A tryptophan on a strand of dihydroorotate dehydrogenase marked the site covered by a 93-residue helical minibinder. All structures and outcomes described here were predicted by models, and none was checked by experiment.

Target sequence: MSTPELIYKIATEAAFTPARHADSFAGMPIDANDGYMHFSTAEQLSETLRLHFAGQADLVLLAVRTADIAADLVWEASRGGALFPHLYDRPLPASAIAWEAPLSVAADGSCTLPEAVR

Starting binder sequence: GEAEESERNLALLQALSPEQRERLYEKQSYLRHRMKEYARKGLLEEIYELFMEIYRASPPEEKVLLRAFLRRFLRAVAAGKYGPGEYYSDYYQ

In silico complex, binder last:
Amino acid sequence: MSTPELIYKIATEAAFTPARHADSFAGMPIDANDGYMHFSTAEQLSETLRLHFAGQADLVLLAVRTADIAADLVWEASRGGALFPHLYDRPLPASAIAWEAPLSVAADGSCTLPEAVR
Amino acid sequence: GEAEESERNLALLQALSPEQRERLYEKQSYLRHRMKEYARKGLLEEIYELFMEIYRASPPEEKVLLRAFLRRFLRAVAAGKYGPGEYYSDYYQ
């Protein structure tokens, strides 16, 4: 597989709001706990949202340019043998965020993704 | 450099089957969980001993990837990532 142009971070609005006025986003509590920032590819988003974000309405989806973080981006095997992108050793630079969009996940785990997700 | 290492390690991962990658993931999850407990207590020798036990028993195709995993884990410890606020991996939640 070639490296995708965009990968995606799911955040709460509350956590991301301060980062809109800063140079970087430090990530979510799970990222601090695990020691690296978690991302998803476009194909991984629906399952991640269903498994971990069901019923949450105050989310934001961040599209991130892989080229802007390539030096610190690491792909690692996860559940099912799928490869997930992880960012080690630094917060996400604001300049790497291509776009953001509001996101909510229904109680059953379903979510309509923005059309720009590809 | 790190960029070249990352490209090589991705290629190694892609050469594994999904089943092989899942077994590696389970192994790494177990190691991460246990090694975080040791790191929180400052027990670095125990981290090494646990890692080597698993590493020696691992197939050759996993060994480069396991060494990279340990290096990244130890960098996170040195940066203070595994402090007193206990974490949970998906494997143990």

Each mutant carried replacements in the binder and was compared with the working design, the best design up to that point, from which it was made.

## Mutant 1

The predicted outcome of L10I+Y25I+K81A for engagement of the target was a large loss. Binder L10 had rested on target W75, binder Y25 on target A77, S78 and R79, and binder K81 on target G35. The mutant could not be placed reliably on the target. Disturbing these patches together may have removed too much support, and the starting design was kept.

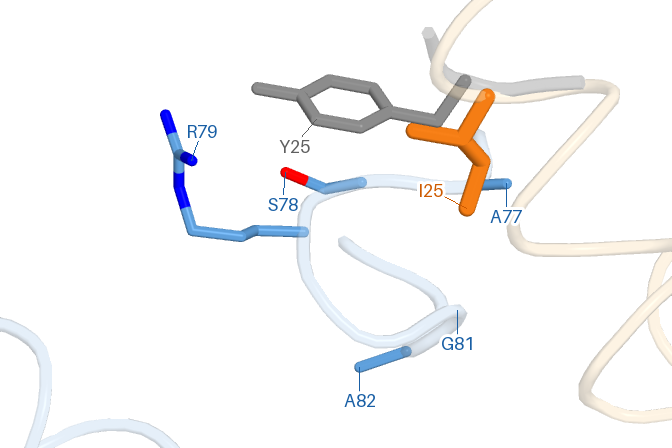
Y25I is laid onto the earlier design's pose, with the old side chain gray, the new one orange and target A77, S78, R79, G81 and A82 blue. Here and below, any dashes link polar atoms that lie close in one sampled model; the text follows the consensus of the predictions, so the two can differ.

## Mutant 2

If S6N was made, binding was expected to be far better. In the first helix, binder S6 had only grazed target L73, whereas asparagine hydrogen-bonded to the backbone of target A71 and L73. Its longer amide side chain probably reached groups that serine could not. This became the working design.

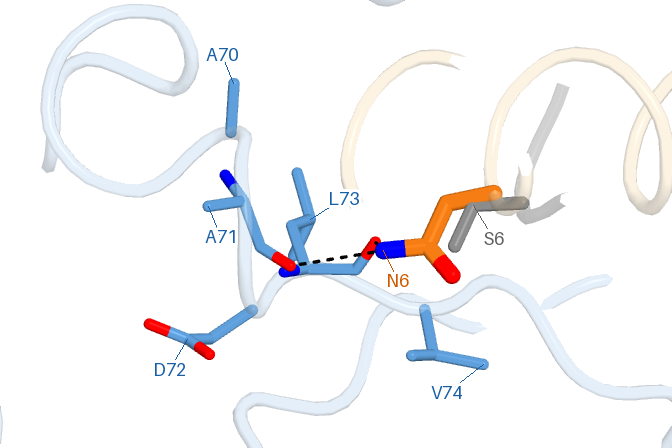
S6N is shown beside target A70 through V74.

## Mutant 3

When P18L+Y25A+Q93D was introduced, the modelled complex was tighter. In the second helix, binder L18 settled against target G81, and the small A25 still touched target A77 and S78. At the binder's C terminus, Q93 had hydrogen-bonded to target H38 and H86. Aspartate instead formed a salt bridge with target R79, hydrogen-bonded to target T48, lay against target F84 and bonded through its backbone to target S78 and H86.

Binder Y91 also gained packing against target I30, H38 and H52. A better-seated tail may have outweighed the loss of the hydrogen bonds made by binder N6 and E22, although no replacement was tested alone. All three were carried forward.

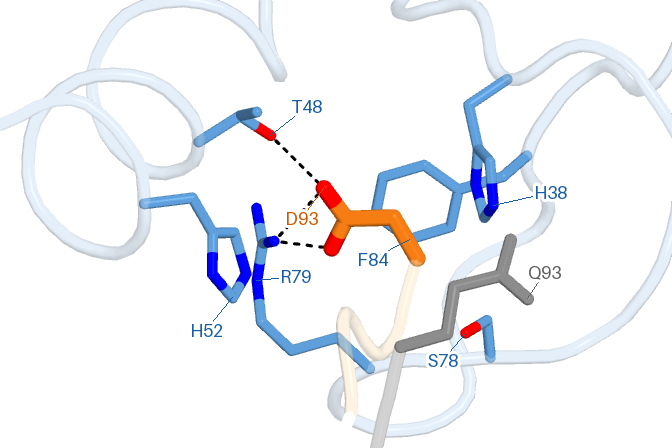
Q93D is shown with the old binder laid onto the new pose, among target H38, T48, H52, S78, R79 and F84.

## Mutant 4

Binding was evaluated for R23E+S29I+D93Q, which was predicted to hurt it. Binder position 23 stayed clear of the target, and I29 only brushed target S78. Glutamine at binder position 93 hydrogen-bonded to target Y36 but gave up the salt bridge with target R79, against which binder Y92 also stopped packing. Losing the side chain's negative charge was a plausible cause, and the mutant was discarded.

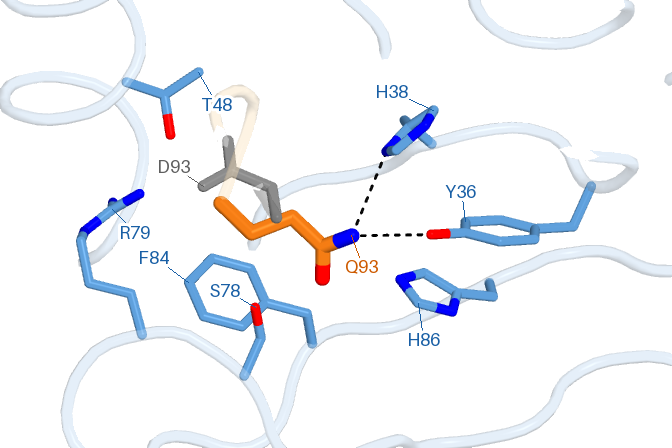
D93Q is shown with target Y36, H38, T48, S78, R79, F84 and H86.

## Mutant 5

With L10V+Q14F+R21E, the modelled complex seemed far more loosely bound. Binder L10 had contacted target W75, and binder Q14 target M1. Binder R21 had stretched across target A77, G81 and L83, hydrogen-bonding to the G81 backbone. Glutamate is shorter and cannot donate such a bond, and valine reaches less far than leucine, but with no dependable pose these explanations remained tentative. None of the replacements was kept.

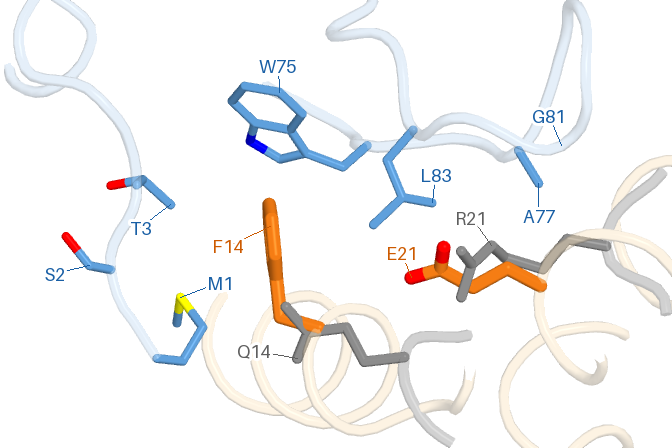
Q14F and R21E are shown with target M1, S2, T3, W75, A77, G81 and L83.

## Mutant 6

The computed outcome of E22S+A25N+R75H for target engagement was a large loss. Binder S22 and N25 gained hydrogen bonds to the backbone of target G81 and S78, respectively. However, the salt bridge from binder R75 to target D89 became a hydrogen bond from the usually neutral histidine, and binder Y91 lost its packing against target I30, H38 and H52. The new polar contacts apparently could not compensate, and the mutant was dropped.

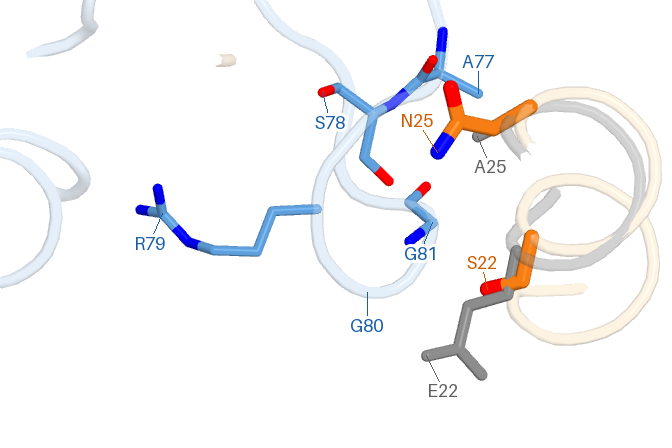
A25N and E22S are shown along target A77 through G81.

## Mutant 7

If S29H+E86T+Y87T was made, binding was predicted to be better. Binder H29 had no lasting contact, and T86 only skimmed target N33. Binder T87, replacing a tyrosine that had hardly met the target, hydrogen-bonded to that same asparagine through its own backbone.

Elsewhere, binder R32 gained a salt bridge with target E76 and a hydrogen bond to target Y88, and the backbone of binder D93 bonded to target H38. The benefit may therefore have been partly indirect. All three replacements entered the working design.

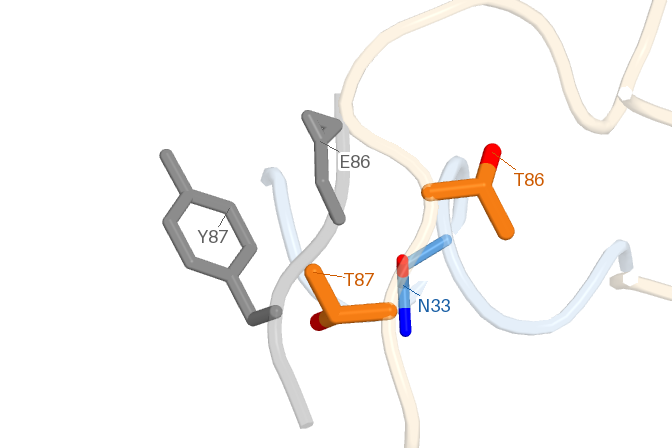
Y87T and E86T are shown near target N33, with the old binder laid onto the new pose.

## Mutant 8

When A3E+Q14E+Y91D was introduced, the predicted complex was weaker. Binder E3 gained packing against target A70 and A71, and binder E14 preserved the bond to the backbone of target M1. Binder Y91, however, had nestled among target I30, H38, T48, H52 and F53, where aspartate made no persistent contact. A short, charged side chain seemed ill suited to this largely aromatic pocket. The working design was retained.

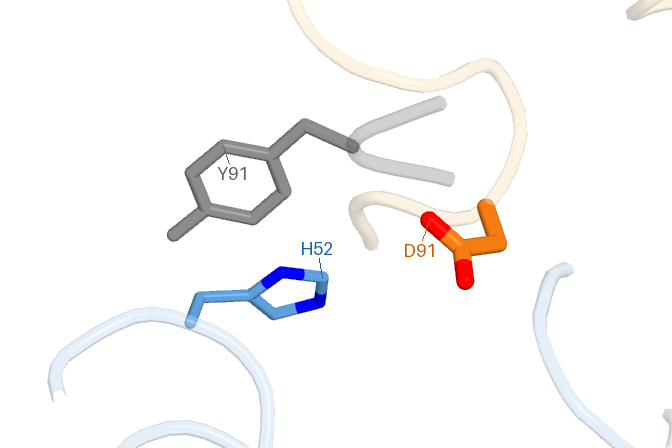
Y91D is shown near target H52, with the old binder laid onto the new pose.

## Mutant 9

Binding was evaluated for E7A+L16M+P59S, which neither helped nor hurt it in the prediction. None of these binder positions held a steady contact with the target before or after, which probably explained the result. The replacements were not adopted.

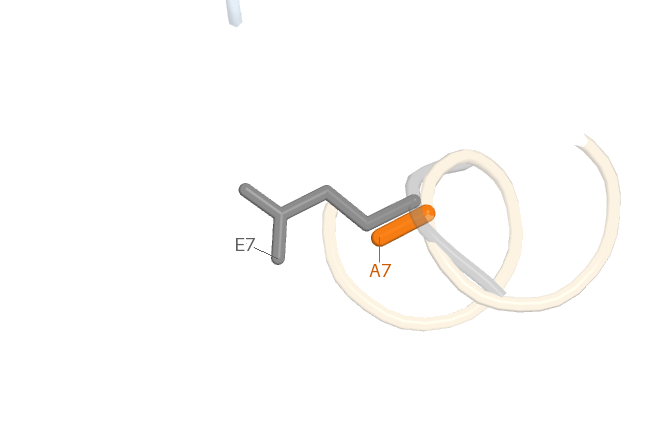
E7A is shown with no target residue close enough to be drawn.

## Mutant 10

With E2A+Y82W+Y91D, the computed complex seemed more loosely bound. E2A removed a negative charge close to target D89, in principle a relief. Binder W82 still lay against target D34 and G35 but lacked tyrosine's hydrogen bond to the D34 backbone, while binder D91 merely grazed target H52. Losing the ring from the pocket was again a likely contributor, and the mutant was set aside.

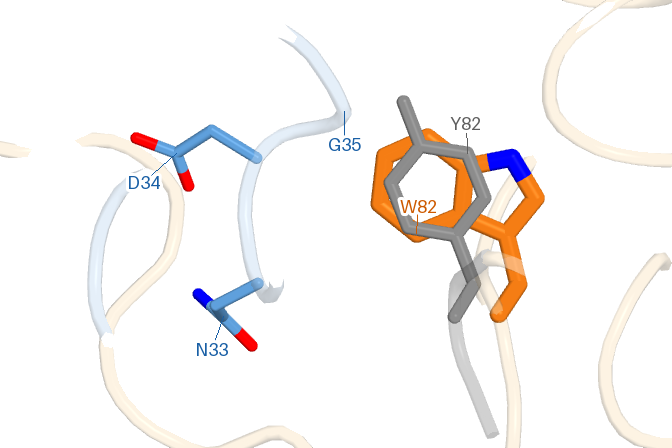
Y82W is shown beside target N33, D34 and G35.

## Mutant 11

The predicted outcome of P59S alone for target engagement was essentially no change. Neither proline nor serine in this binder loop engaged the target. Binder E22 gained packing against target G81 without evident benefit, and the replacement was not kept.

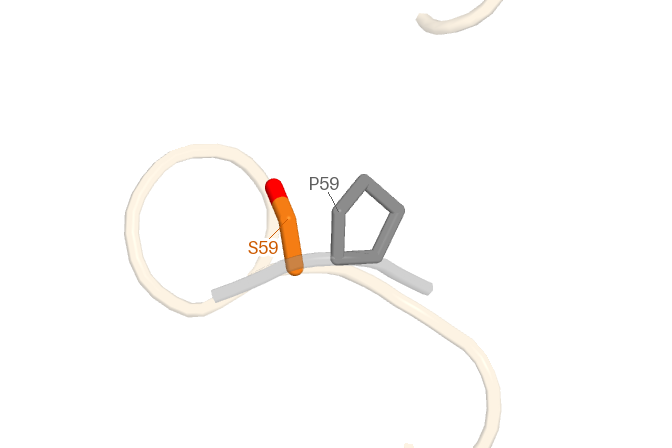
P59S is shown with no target residue near enough to appear.

## Mutant 12

If A25G+R32E+R72Y was made, binding was expected to be comparable. Binder G25 touched the target only lightly, and both arginines' salt bridges with target E76 disappeared. In exchange, binder E32 hydrogen-bonded to target Y36, while binder Y72 kept the packing against target V74 and Y88 and bonded to the backbone of target A71. Gains and losses may have cancelled, and the working design stood.

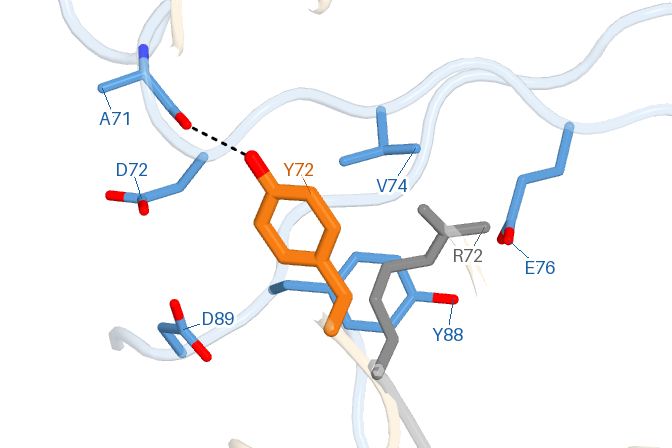
R72Y is shown with target A71, D72, V74, E76, Y88 and D89.

## Mutant 13

When D90R was introduced, the modelled complex was about as tight as before. Either side chain only brushed target H52, suggesting that charge mattered little at this binder position, despite its place next to Y91. Aspartate was retained.

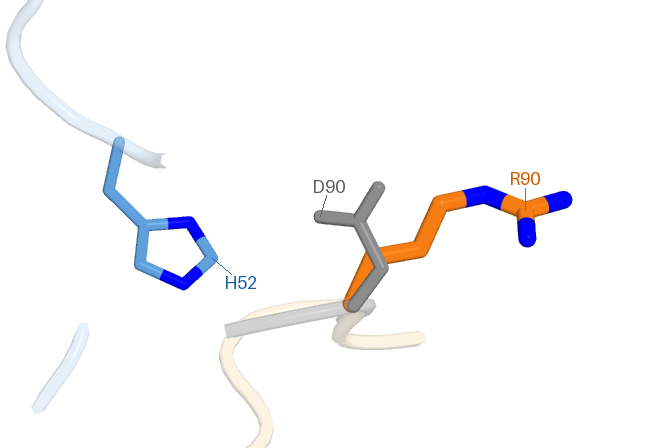
D90R is shown beside target H52.

## Mutant 14

Binding was evaluated for Y82W+T86S+Y91D, which was computed to hurt it. Binder W82 hydrogen-bonded to the backbone of target N33 instead of D34, and binder S86 remained peripheral. Binder D91 bonded through its backbone to target H52, but the tyrosine's packing was gone, and binder Y92 lost its hold on target S78 and R79. The pattern again pointed to a loosened tail, and the mutant was rejected.

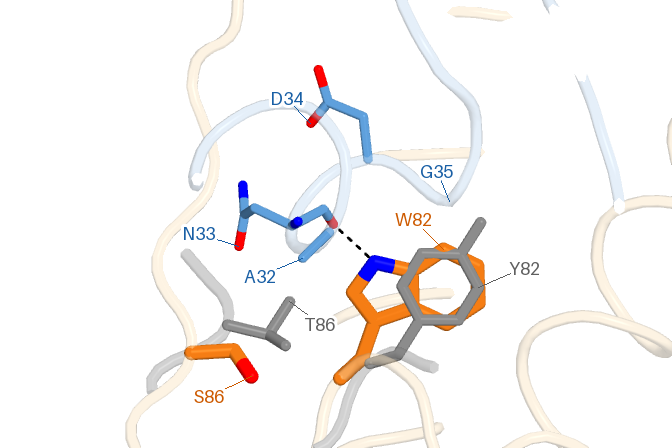
Y82W and T86S are shown with target A32 through G35.

## Mutant 15

With H33F, the predicted complex seemed just as tightly bound. Neither ring at this position in the binder's second helix made regular contact with the target. Binder Y92 traded packing against target S78 for a backbone hydrogen bond to it. The replacement was not carried forward.

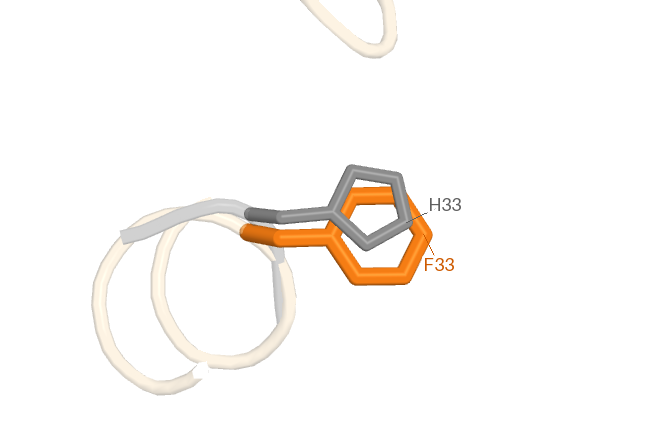
H33F is shown with no target residue in drawing range.

## Mutant 16

The modelled outcome of L70H for target engagement was no appreciable change. This position in the binder's fourth helix lay outside the interface with either residue, and leucine was kept.

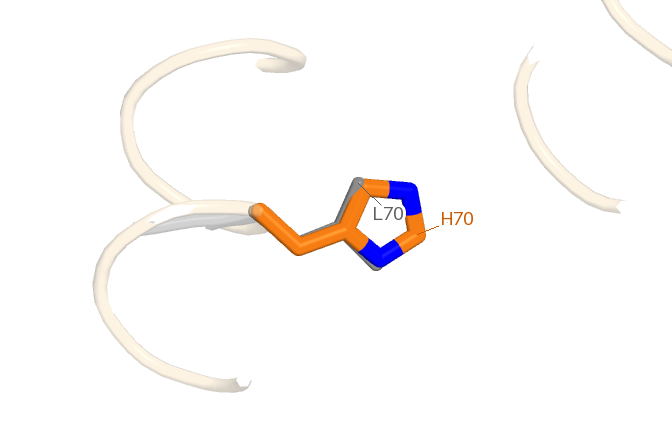
L70H is shown without target residues, none being close enough.

## Mutant 17

If M35F+E45P+T86N was made, binding was predicted to be poorer. Binder positions 35 and 45 had no stable target contact, and N86 only skimmed target A32 and N33, so the contacts did not explain the loss. Proline may have strained the binder's third helix, since it cannot donate a backbone hydrogen bond. The mutant was discarded.

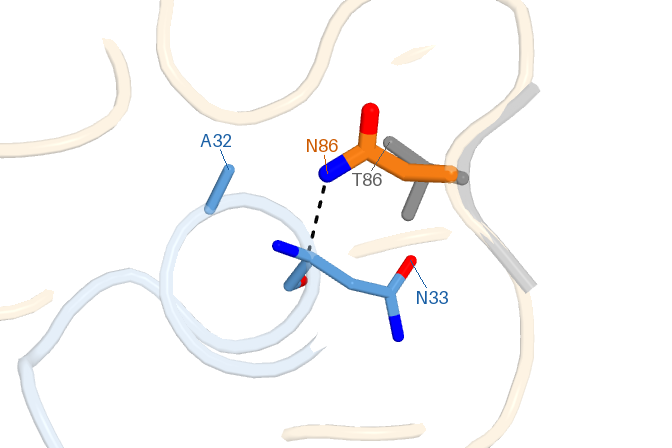
T86N is shown near target A32 and N33.

## The final design and the target's preferences

Mutant 7 was the best design overall, with far better predicted binding than the start. It carried S6N+P18L+Y25A+S29H+E86T+Y87T+Q93D.

Final binder sequence: GEAEENERNLALLQALSLEQRERLAEKQHYLRHRMKEYARKGLLEEIYELFMEIYRASPPEEKVLLRAFLRRFLRAVAAGKYGPGTTYSDYYD

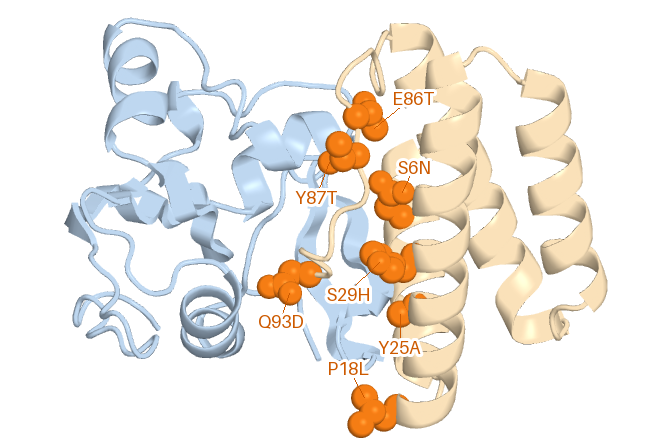
The final complex is shown with the target pale blue, the binder pale orange and the side chains that differ from the start as orange spheres.

The predictions favored a well-seated binder tail, with aromatic Y91 in the pocket around target H38 and H52, Y92 along target S78 and R79, and acidic D93 paired with target R79. In the helices, they favored keeping hydrophobic L10 and L13 against target W75 and L83, the long R21 reaching target G81, and positive K36 and R75 opposite target D34 and D89. Binder Y82 and the backbone of T87 added hydrogen bonds to target D34 and N33, and alanine sufficed at binder position 25. Asparagine at binder position 6 gave the only gain traced to a single replacement, although its hydrogen bonds did not persist. Binder R32 and R72 paired with target E76 but appeared exchangeable when other contacts took over.

The predictions argued most consistently against aspartate at binder position 91. They also cautioned against β-branched residues at position 10, charge reversal at 21, loss of charge at 75 or 93, and proline within a helix, though each of these warnings, including that for position 91, came from combined replacements. Changes at positions with little or no target contact brought no predicted benefit when made alone, unless, as with S6N, the new side chain reached the target.